User: How can a binder grip an exposed beta sheet where tyrosines and a methionine lie among acidic side chains? The target is the elongation factor P-like protein of Vibrio cholerae serotype O1.

Target: MPKASELKKGFAIISNGKTLLIKDIEVTTPGGRGGSKIYKLRCTDLNTGARVDERYKSDDVLDTVEMNKRPISFSYIDGDEYVFMNNDDYTPYNFKKDEIEDELLFITEEIQGMSVVLVDGEAVAIELPSSVEMVIEETDPSIKGASASSRTKPARMPTGLVVQVPEYIATGDRIVINTAERKFMNRA

Starting minibinder: GAEARLIRRLRSLDFESPALRAMQERIIRDLEDPDNRDPEQRRLLLRAAEEIAAAGEAVEAERRRRQ

Folding the sequences together gives this model.
């Protein structure tokens, strides 16, 4: 059974009778040099979909469940369900819109690098690639000579995602976005 | 036309996976539903139909090469 220090995003743990999917890990060291690391886990309860925050010391031992990831692509919408297919064997995985609302902000027809997370053979989540390219649907006009400016402005993507971009960016520009941080990285 | 030809291509394939058979049947049913007139929904369905048909044809072609 792994220690908290061995956990990664995408692992599933058992805590207080709940099966929790780790969505994010933040590590802190209170007390500085020589202090024990604290692993702060932001999790989703796989039965209820609720957010659960957990914290552990480095050498705390955790119960885990077997999990696997499979590469997938978006296929089509069937009512309120989004259908994804495995890239190799085309096995379909269906998710209701409300199960993946945050992920849908980044999912275009061109997206590559998505995976489905399987826990005990059941599809429980979609893992986005670390960055995506998107074409800006609407933002304020670019300002000539603004490349030295530190000011930002909102830019809306066709998916409804809004990110802050530098003022030299214009409608129609293709940009690279960090999916975990929801931040502009660079022009593509 | 081209849509009817794609539906015939998809319908002609014999998928071993029950999940792919169910998907094949659902896509054909939705494309042939006279009440399904949303152009964007139809575009996605036609794209999915093409992908699955091409995949099924590739599997059949691979079988013939291996006998």
């Amino acid at each position: 059974m792994p220690k908290a220090s061995e956990l990664k995003k995408g692992f599933a743990i058992i805590s207080n009778g709940k099966t929790l999917l780790i969505k994010d890990i933040e590590v802190t060291t209170p007390g500085g040099r020589g202090g024990s690391k604290i692993y702060k886990l932001r999790c989703t309860d796989l039965n209820t979909g609720a957010r659960v925050d957990e914290r552990y010391k480095s050498d705390d031992v955790l119960d885990t469940v077997e999990m696997n990831k499979r590469p997938i692509s978006f296929s089509y919408i069937d009512g309120d369900e989004y259908v994804f297919m495995n890239n190799d064997d085309y096995t379909p995985y269906n998710f209701k819109k409300d199960e993946i609302e945050d992920e849908l902000l980044f999912i275009t027809e061109e997206i590559q690098g998505m995976s489905v997370v399987l826990v005990d053979g059941e599809a429980v989540a979609i893992e986005l690639p670390s960055s995506v390219e998107m074409v800006i649907e609407e933002t304020d006009p670019s300002i000539k000579g603004a490349s030295a400016s530190s000011r930002t402005k909102p830019a809306r993507m066709p998916t409804g995602l809004v990110v802050q971009v530098p003022e030299y960016i214009a409608t129609g520009d293709r940009i690279v976005i960090n999916t975990a941080e929801r931040k502009f990285m660079n022009r593509a | 036309g081209a849509e009817a030809r794609l539906i015939r291509r998809l319908r002609s394939l014999d998928f071993e996976s029950p999940a792919l058979r169910a998907m094949q049947e659902r896509i054909i049913r939705d494309l042939e539903d006279p009440d399904n007139r949303d152009p964007e929904q139809r575009r996605l369905l036609l794209r999915a139909a093409e992908e699955i048909a091409a995949a099924g044809e590739a599997v059949e072609a691979e079988r013939r090469r291996r006998q």

Expert: It has to cover the nonpolar surface while accommodating the surrounding charges, here using its second and third helices. All structures and binding outcomes are computed, with no experiment behind them. The binder has 67 residues, and every target residue discussed is numbered above that.

User: What happens with Ala19 to Phe, Gln41 to Val and Arg47 to Leu?

Expert: Ala19 touches the target's Pro92, Gln41 and Arg47 hydrogen-bond to its backbone, and Arg47 pairs with Glu109. Computed binding goes down. No reliable pose emerges, perhaps because valine and leucine cannot replace those polar bonds.

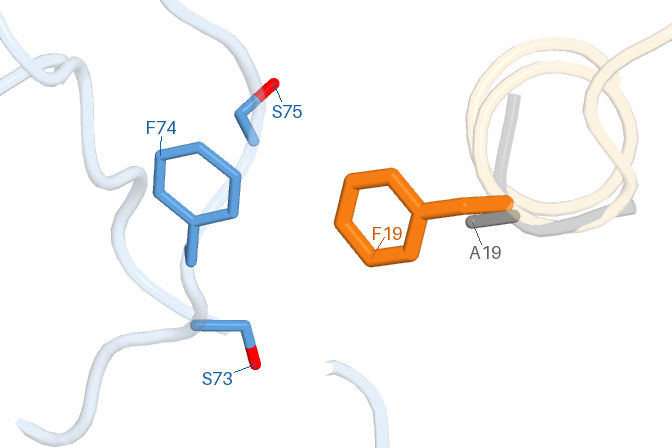
Ala19 (gray, overlaid on the new pose) to Phe (orange), with target Ser73, Phe74 and Ser75 (blue). These views use one predicted model apiece and draw its polar contacts as dashes; a bond that most other predictions lack is treated as absent in the text.

User: And Leu45 to Ala, Ile52 to Met and Ala55 to Pro?

Expert: The original residues rest on Tyr76, Met85 and Tyr90, respectively. This variant is predicted to bind worse. Its placement is uncertain, and proline may distort the third helix.

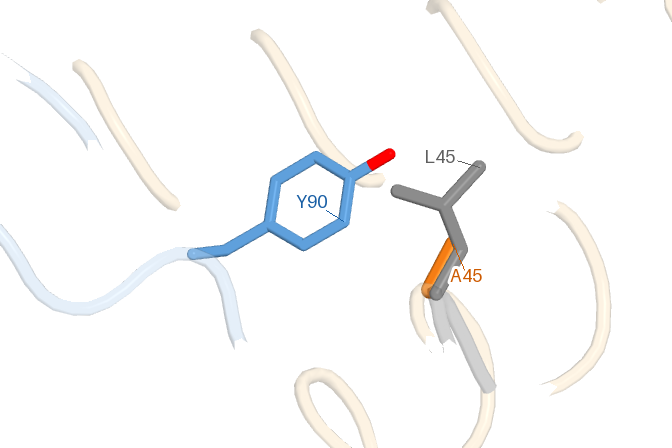
Leu45 to Ala, overlaid on the new pose, with target Tyr90.

User: What about Met23 to Trp with Arg47 to Lys?

Expert: Met23 lies against Tyr76, Met85 and Pro92, while Arg47 holds Glu109 and the Ser75 backbone. The pair is predicted to be deleterious. No dependable pose shows why, though tryptophan may be too bulky.

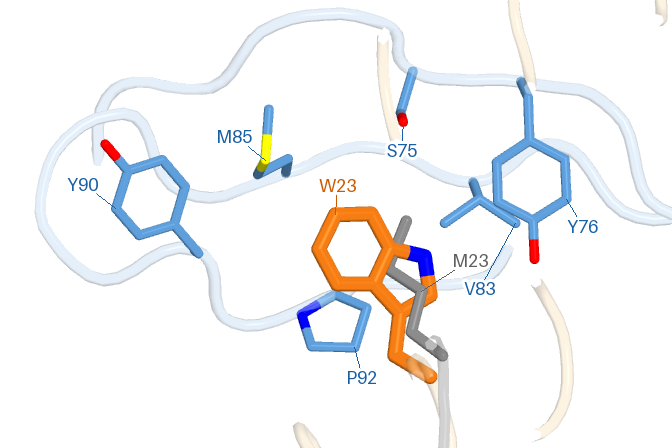
Met23 to Trp, with target Tyr76, Met85 and Pro92.

User: Met23 to Ser with Ala55 to Pro?

Expert: Met23 covers that same patch, and Ala55 meets Tyr90. Computed binding falls, so the start remains the working design. The pose is unresolved; lost packing or a disturbed helix could be responsible.

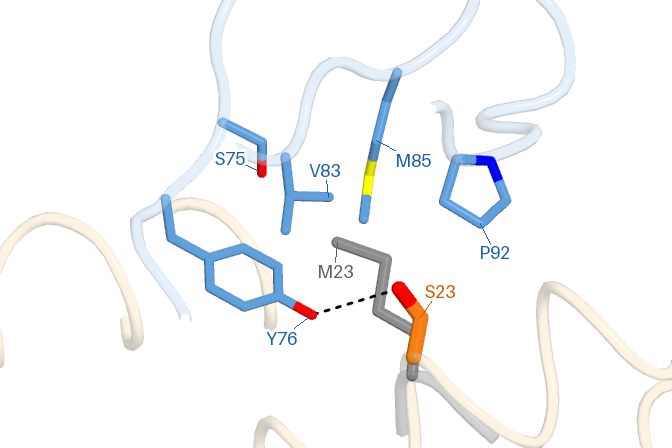
Met23 to Ser, with target Tyr76, Met85 and Pro92.

User: Ala19 to Glu, Met23 to His and Gln41 to Asn?

Expert: Ala19 touches Pro92, Met23 the Tyr76 patch, and Gln41 the Ile77 backbone. This variant is predicted to bind slightly better and becomes the working design. Glu19 grazes Thr91 and Pro92, His23 keeps methionine's partners, and Asn41 both bonds to and rests against Ile77. That added packing may help, but no change is isolated.

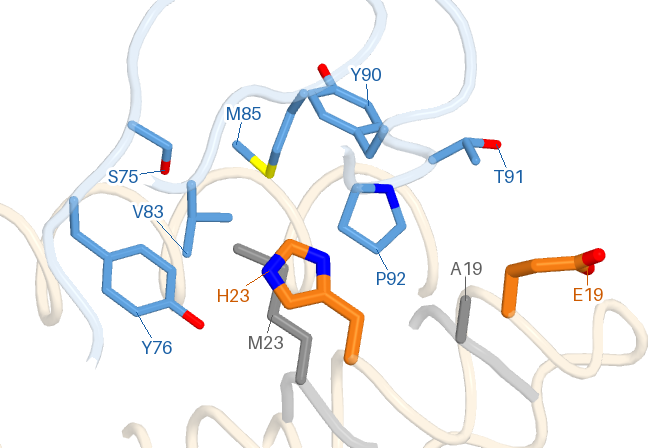
Met23 to His and Ala19 to Glu, with target Tyr76, Thr91 and Pro92.

User: His23 back to Met, with Ile52 to Met?

Expert: His23 contacts Tyr76, Met85 and Pro92, and Ile52 now touches Met85 and Tyr90. Computed binding drops sharply. There are no trustworthy contacts to explain it.

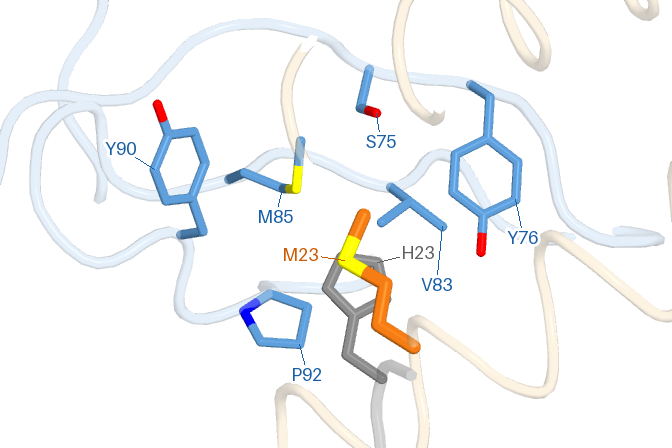
His23 to Met, with target Tyr76, Met85 and Pro92.

User: His23 to Tyr and Leu44 to Tyr?

Expert: Both positions touch Tyr76, and Leu44 also reaches Phe74 and Glu109. The variant is predicted to bind far worse. It finds no convincing pose, possibly because two large rings crowd the interface.

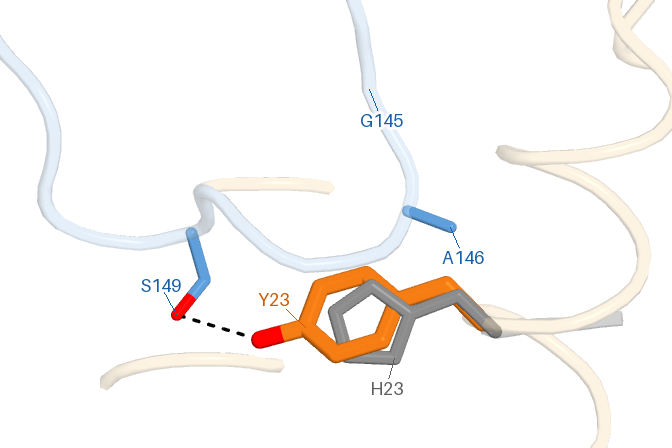
His23 to Tyr, overlaid on the new pose, with target Gly145, Ala146 and Ser149.

User: Leu20 to Ile, Ile52 to Met and Glu60 to Gln?

Expert: Leu20 and Ile52 share Tyr90, Ile52 also meets Met85, and Glu60 has no lasting contact. Computed binding goes down. The pose is too uncertain to suggest a cause.

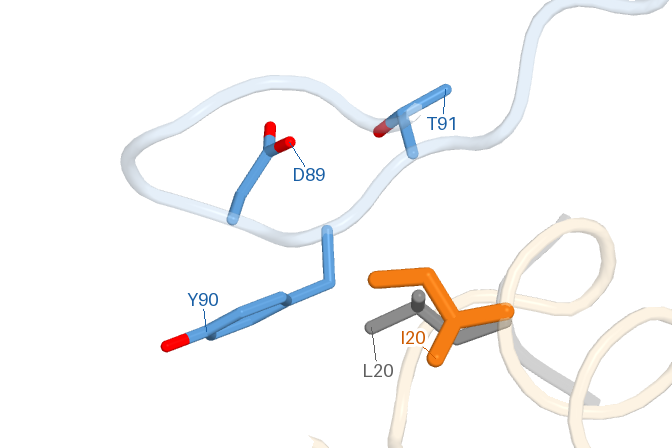
Leu20 to Ile, with target Asp89, Tyr90 and Thr91.

User: Leu20 to Ile with Asp30 to Ile?

Expert: Leu20 touches Tyr90, and Asp30 sits near the target's Asp78. The pair is predicted to be beneficial and is carried forward. Ile20 keeps Tyr90, Ile30 lies against Tyr76 and Asp78, and His23 gains a hydrogen bond to Tyr76. Replacing repulsion between two acids with packing probably helps.

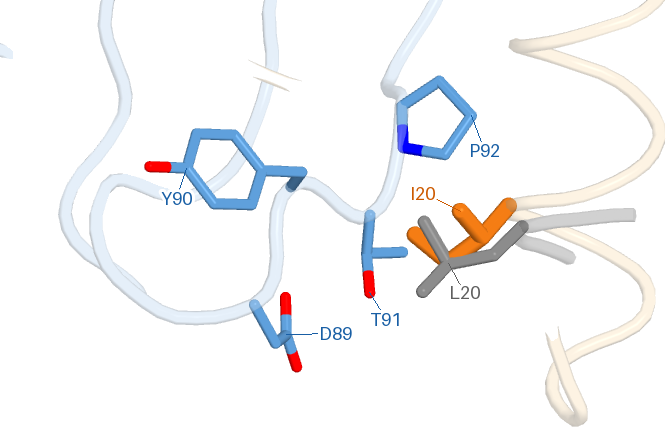
Leu20 to Ile, with target Asp89, Tyr90 and Pro92.

User: Glu51 to Leu with Ile52 to Met?

Expert: Both third-helix residues now only brush Tyr90, and Glu51 also skims Met85. Computed binding goes up greatly, making this the working design. Leu51 and Met52 both settle against Tyr90, Ile20 meets Asp89, and His23 trades its Tyr76 hydrogen bond for bonds to Ser75 and the Tyr90 backbone. Nonpolar cover for the Tyr90 ring is a plausible reason, although Met52 also appears in earlier variants that fare worse.

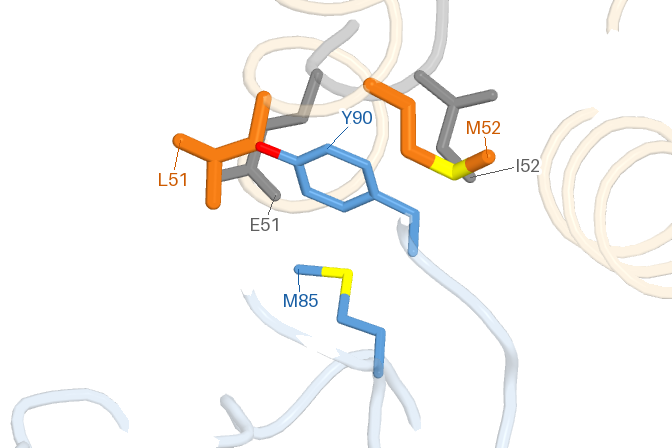
Glu51 to Leu and Ile52 to Met, with target Met85 and Tyr90.

User: Leu10 to Phe and Arg47 to Glu?

Expert: Leu10, in the first helix, has no stable contact, while Arg47 bonds to the backbones of Phe74 and Glu109. The changes are predicted to be strongly deleterious. Neither new residue engages the target. Glutamate cannot donate those hydrogen bonds and may be repelled by Glu109.

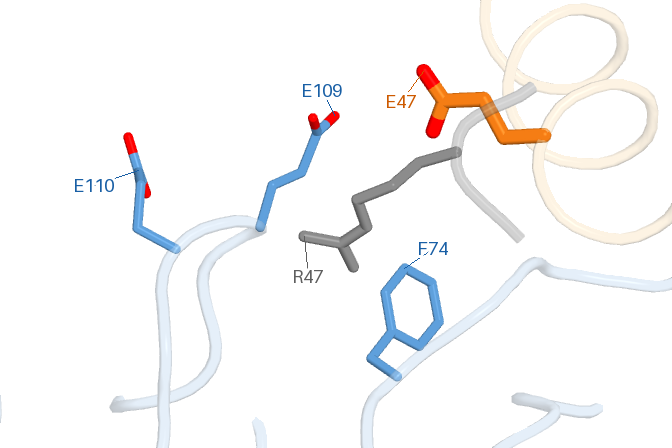
Arg47 to Glu, with target Phe74, Glu109 and Glu110.

User: What if Ile20 returns to Leu, His23 to Met and Asn41 to Gln?

Expert: Ile20 touches Asp89, His23 bonds to Ser75 and Tyr90, and Asn41 holds Ile77. Computed binding falls steeply. Leu20 meets Tyr90, Gln41 keeps only the backbone bond, and Met23 packs without hydrogen bonds, suggesting that filling this space is not enough.

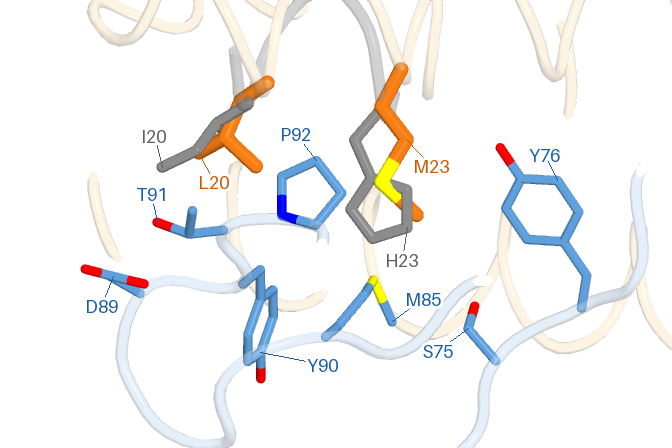
His23 to Met and Ile20 to Leu, with target Ser75, Asp89 and Tyr90.

User: Ile20 to Met and His23 to Ser?

Expert: Ile20 rests on Asp89, and His23 spans Tyr76, Met85 and Pro92. This variant is predicted to bind worse. Met20 shifts to Tyr90, and Ser23 reaches only Pro92, probably being too short to do histidine's job.

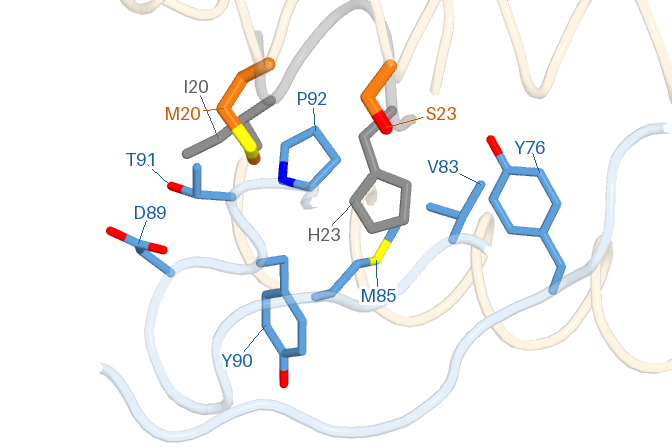
His23 to Ser and Ile20 to Met, with target Asp89, Tyr90 and Pro92.

User: Arg26 to His and Met52 to Leu?

Expert: Arg26 lies on Tyr76 and forms a salt bridge with Asp78; Met52 covers Tyr90. Computed binding goes far down. No pose is reliable, but a shorter, mostly neutral histidine would likely lose the bridge.

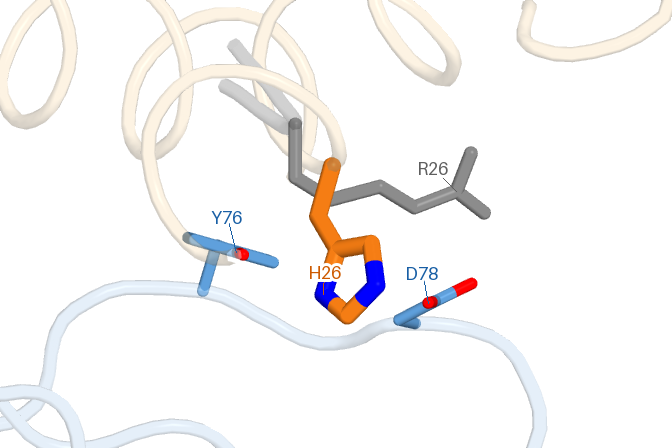
Arg26 to His, with target Tyr76 and Asp78.

User: His23 to Met, Arg43 to Thr and Leu44 to Lys?

Expert: His23 bonds to Ser75 and Tyr90, Arg43 pairs with Glu109, and Leu44 touches Phe74, Tyr76 and Glu109. The variant is predicted to bind much worse. Its placement is unclear; lost polar bonds and a charge against aromatic rings could each contribute.

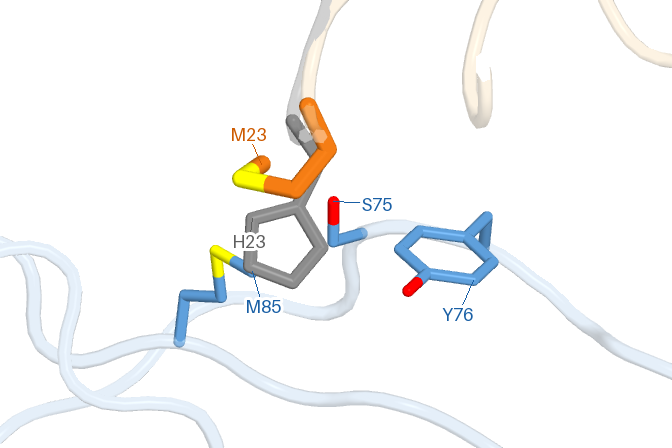
His23 to Met, overlaid on the new pose, with target Ser75, Tyr76 and Met85.

User: Glu19 to Ala and Ile20 to Gly?

Expert: Glu19 grazes Thr91 and Pro92, and Ile20 contacts Asp89. The pair is predicted to be highly deleterious. Ala19 meets Thr91, but Gly20 hardly reaches Asp89 or Tyr90. Glycine removes packing and may loosen the second helix.

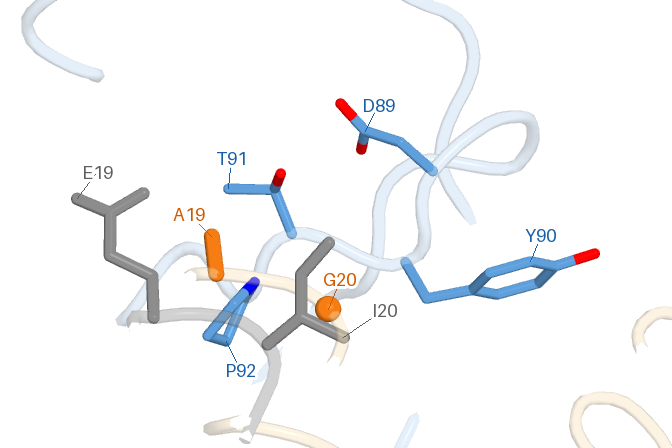
Ile20 to Gly and Glu19 to Ala, with target Asp89, Tyr90 and Thr91.

User: His23 to Asn and Leu45 to Ala?

Expert: Both rest on Tyr76, with His23 also bonding to Ser75 and Tyr90. Computed binding drops heavily. Asn23 bonds to Tyr76 instead and loses Met85, while Ala45 only skims the strand. Both may be too small here.

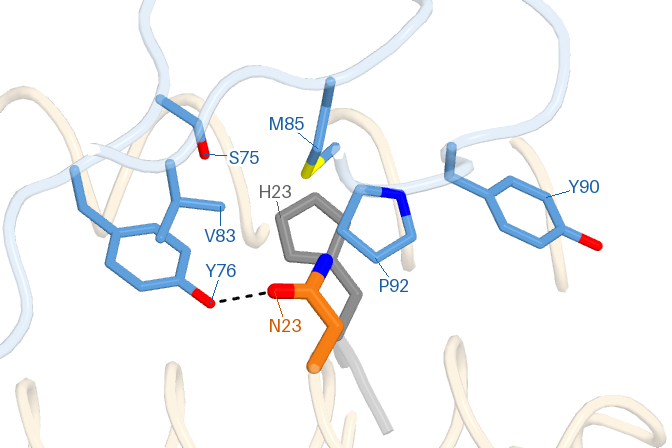
His23 to Asn, with target Ser75, Tyr76 and Met85.

User: Ile20 to Leu, Ala22 to Gln and Ile30 to His?

Expert: Ile20 touches Asp89, Ile30 touches Tyr76, and Ala22 has no consistent partner. This variant is predicted to bind far worse. Leu20 moves to Tyr90, Gln22 stays free, His30 bonds to Asp78, and His23 loses its Ser75 bond. Reduced cover of Tyr76 may outweigh the new polar contacts.

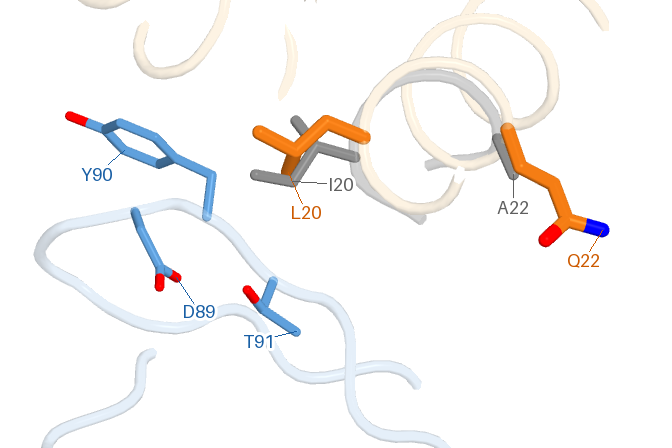
Ile20 to Leu and Ala22 to Gln, with target Asp89, Tyr90 and Thr91.

User: Which design is best overall, and what does this target want?

Expert: The working design with Glu19, Ile20, His23, Ile30, Asn41, Leu51 and Met52 is predicted to bind far better than the start, with a confidently modelled interface.

Final design: GAEARLIRRLRSLDFESPEIRAHQERIIRILEDPDNRDPENRRLLLRAAELMAAAGEAVEAERRRRQ

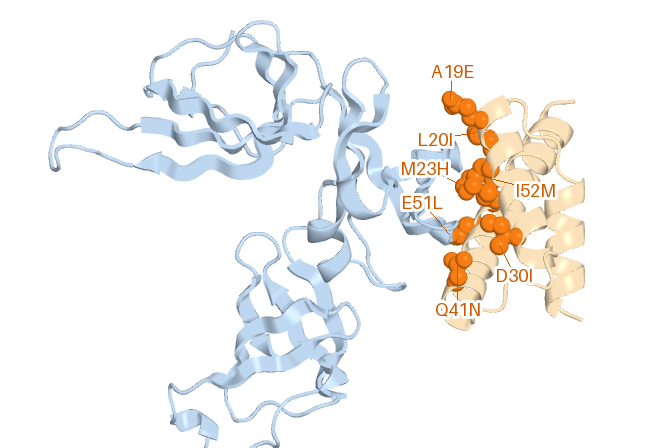
The final complex, with the target pale blue, the binder pale orange and changed side chains as orange spheres.

The predictions favor nonpolar cover for two target tyrosines: binder Ile27, Ile30, Leu44 and Leu45 around Tyr76, and Leu51, Met52 and Ala55 on Tyr90, with Ile20 against neighboring Asp89. Between the tyrosines they favor His23, which combines packing with hydrogen bonds. At the rim, Arg26 and Arg43 pair with target Asp78 and Glu109, while Asn41 and Arg47 bond to exposed backbone.

Because the changes come in groups, individual preferences remain inferences. The predictions argue against acids at binder positions 30 and 47, glycine or proline in the contacting helices, large aromatics at 23 and 44, and smaller side chains at 23 and 45.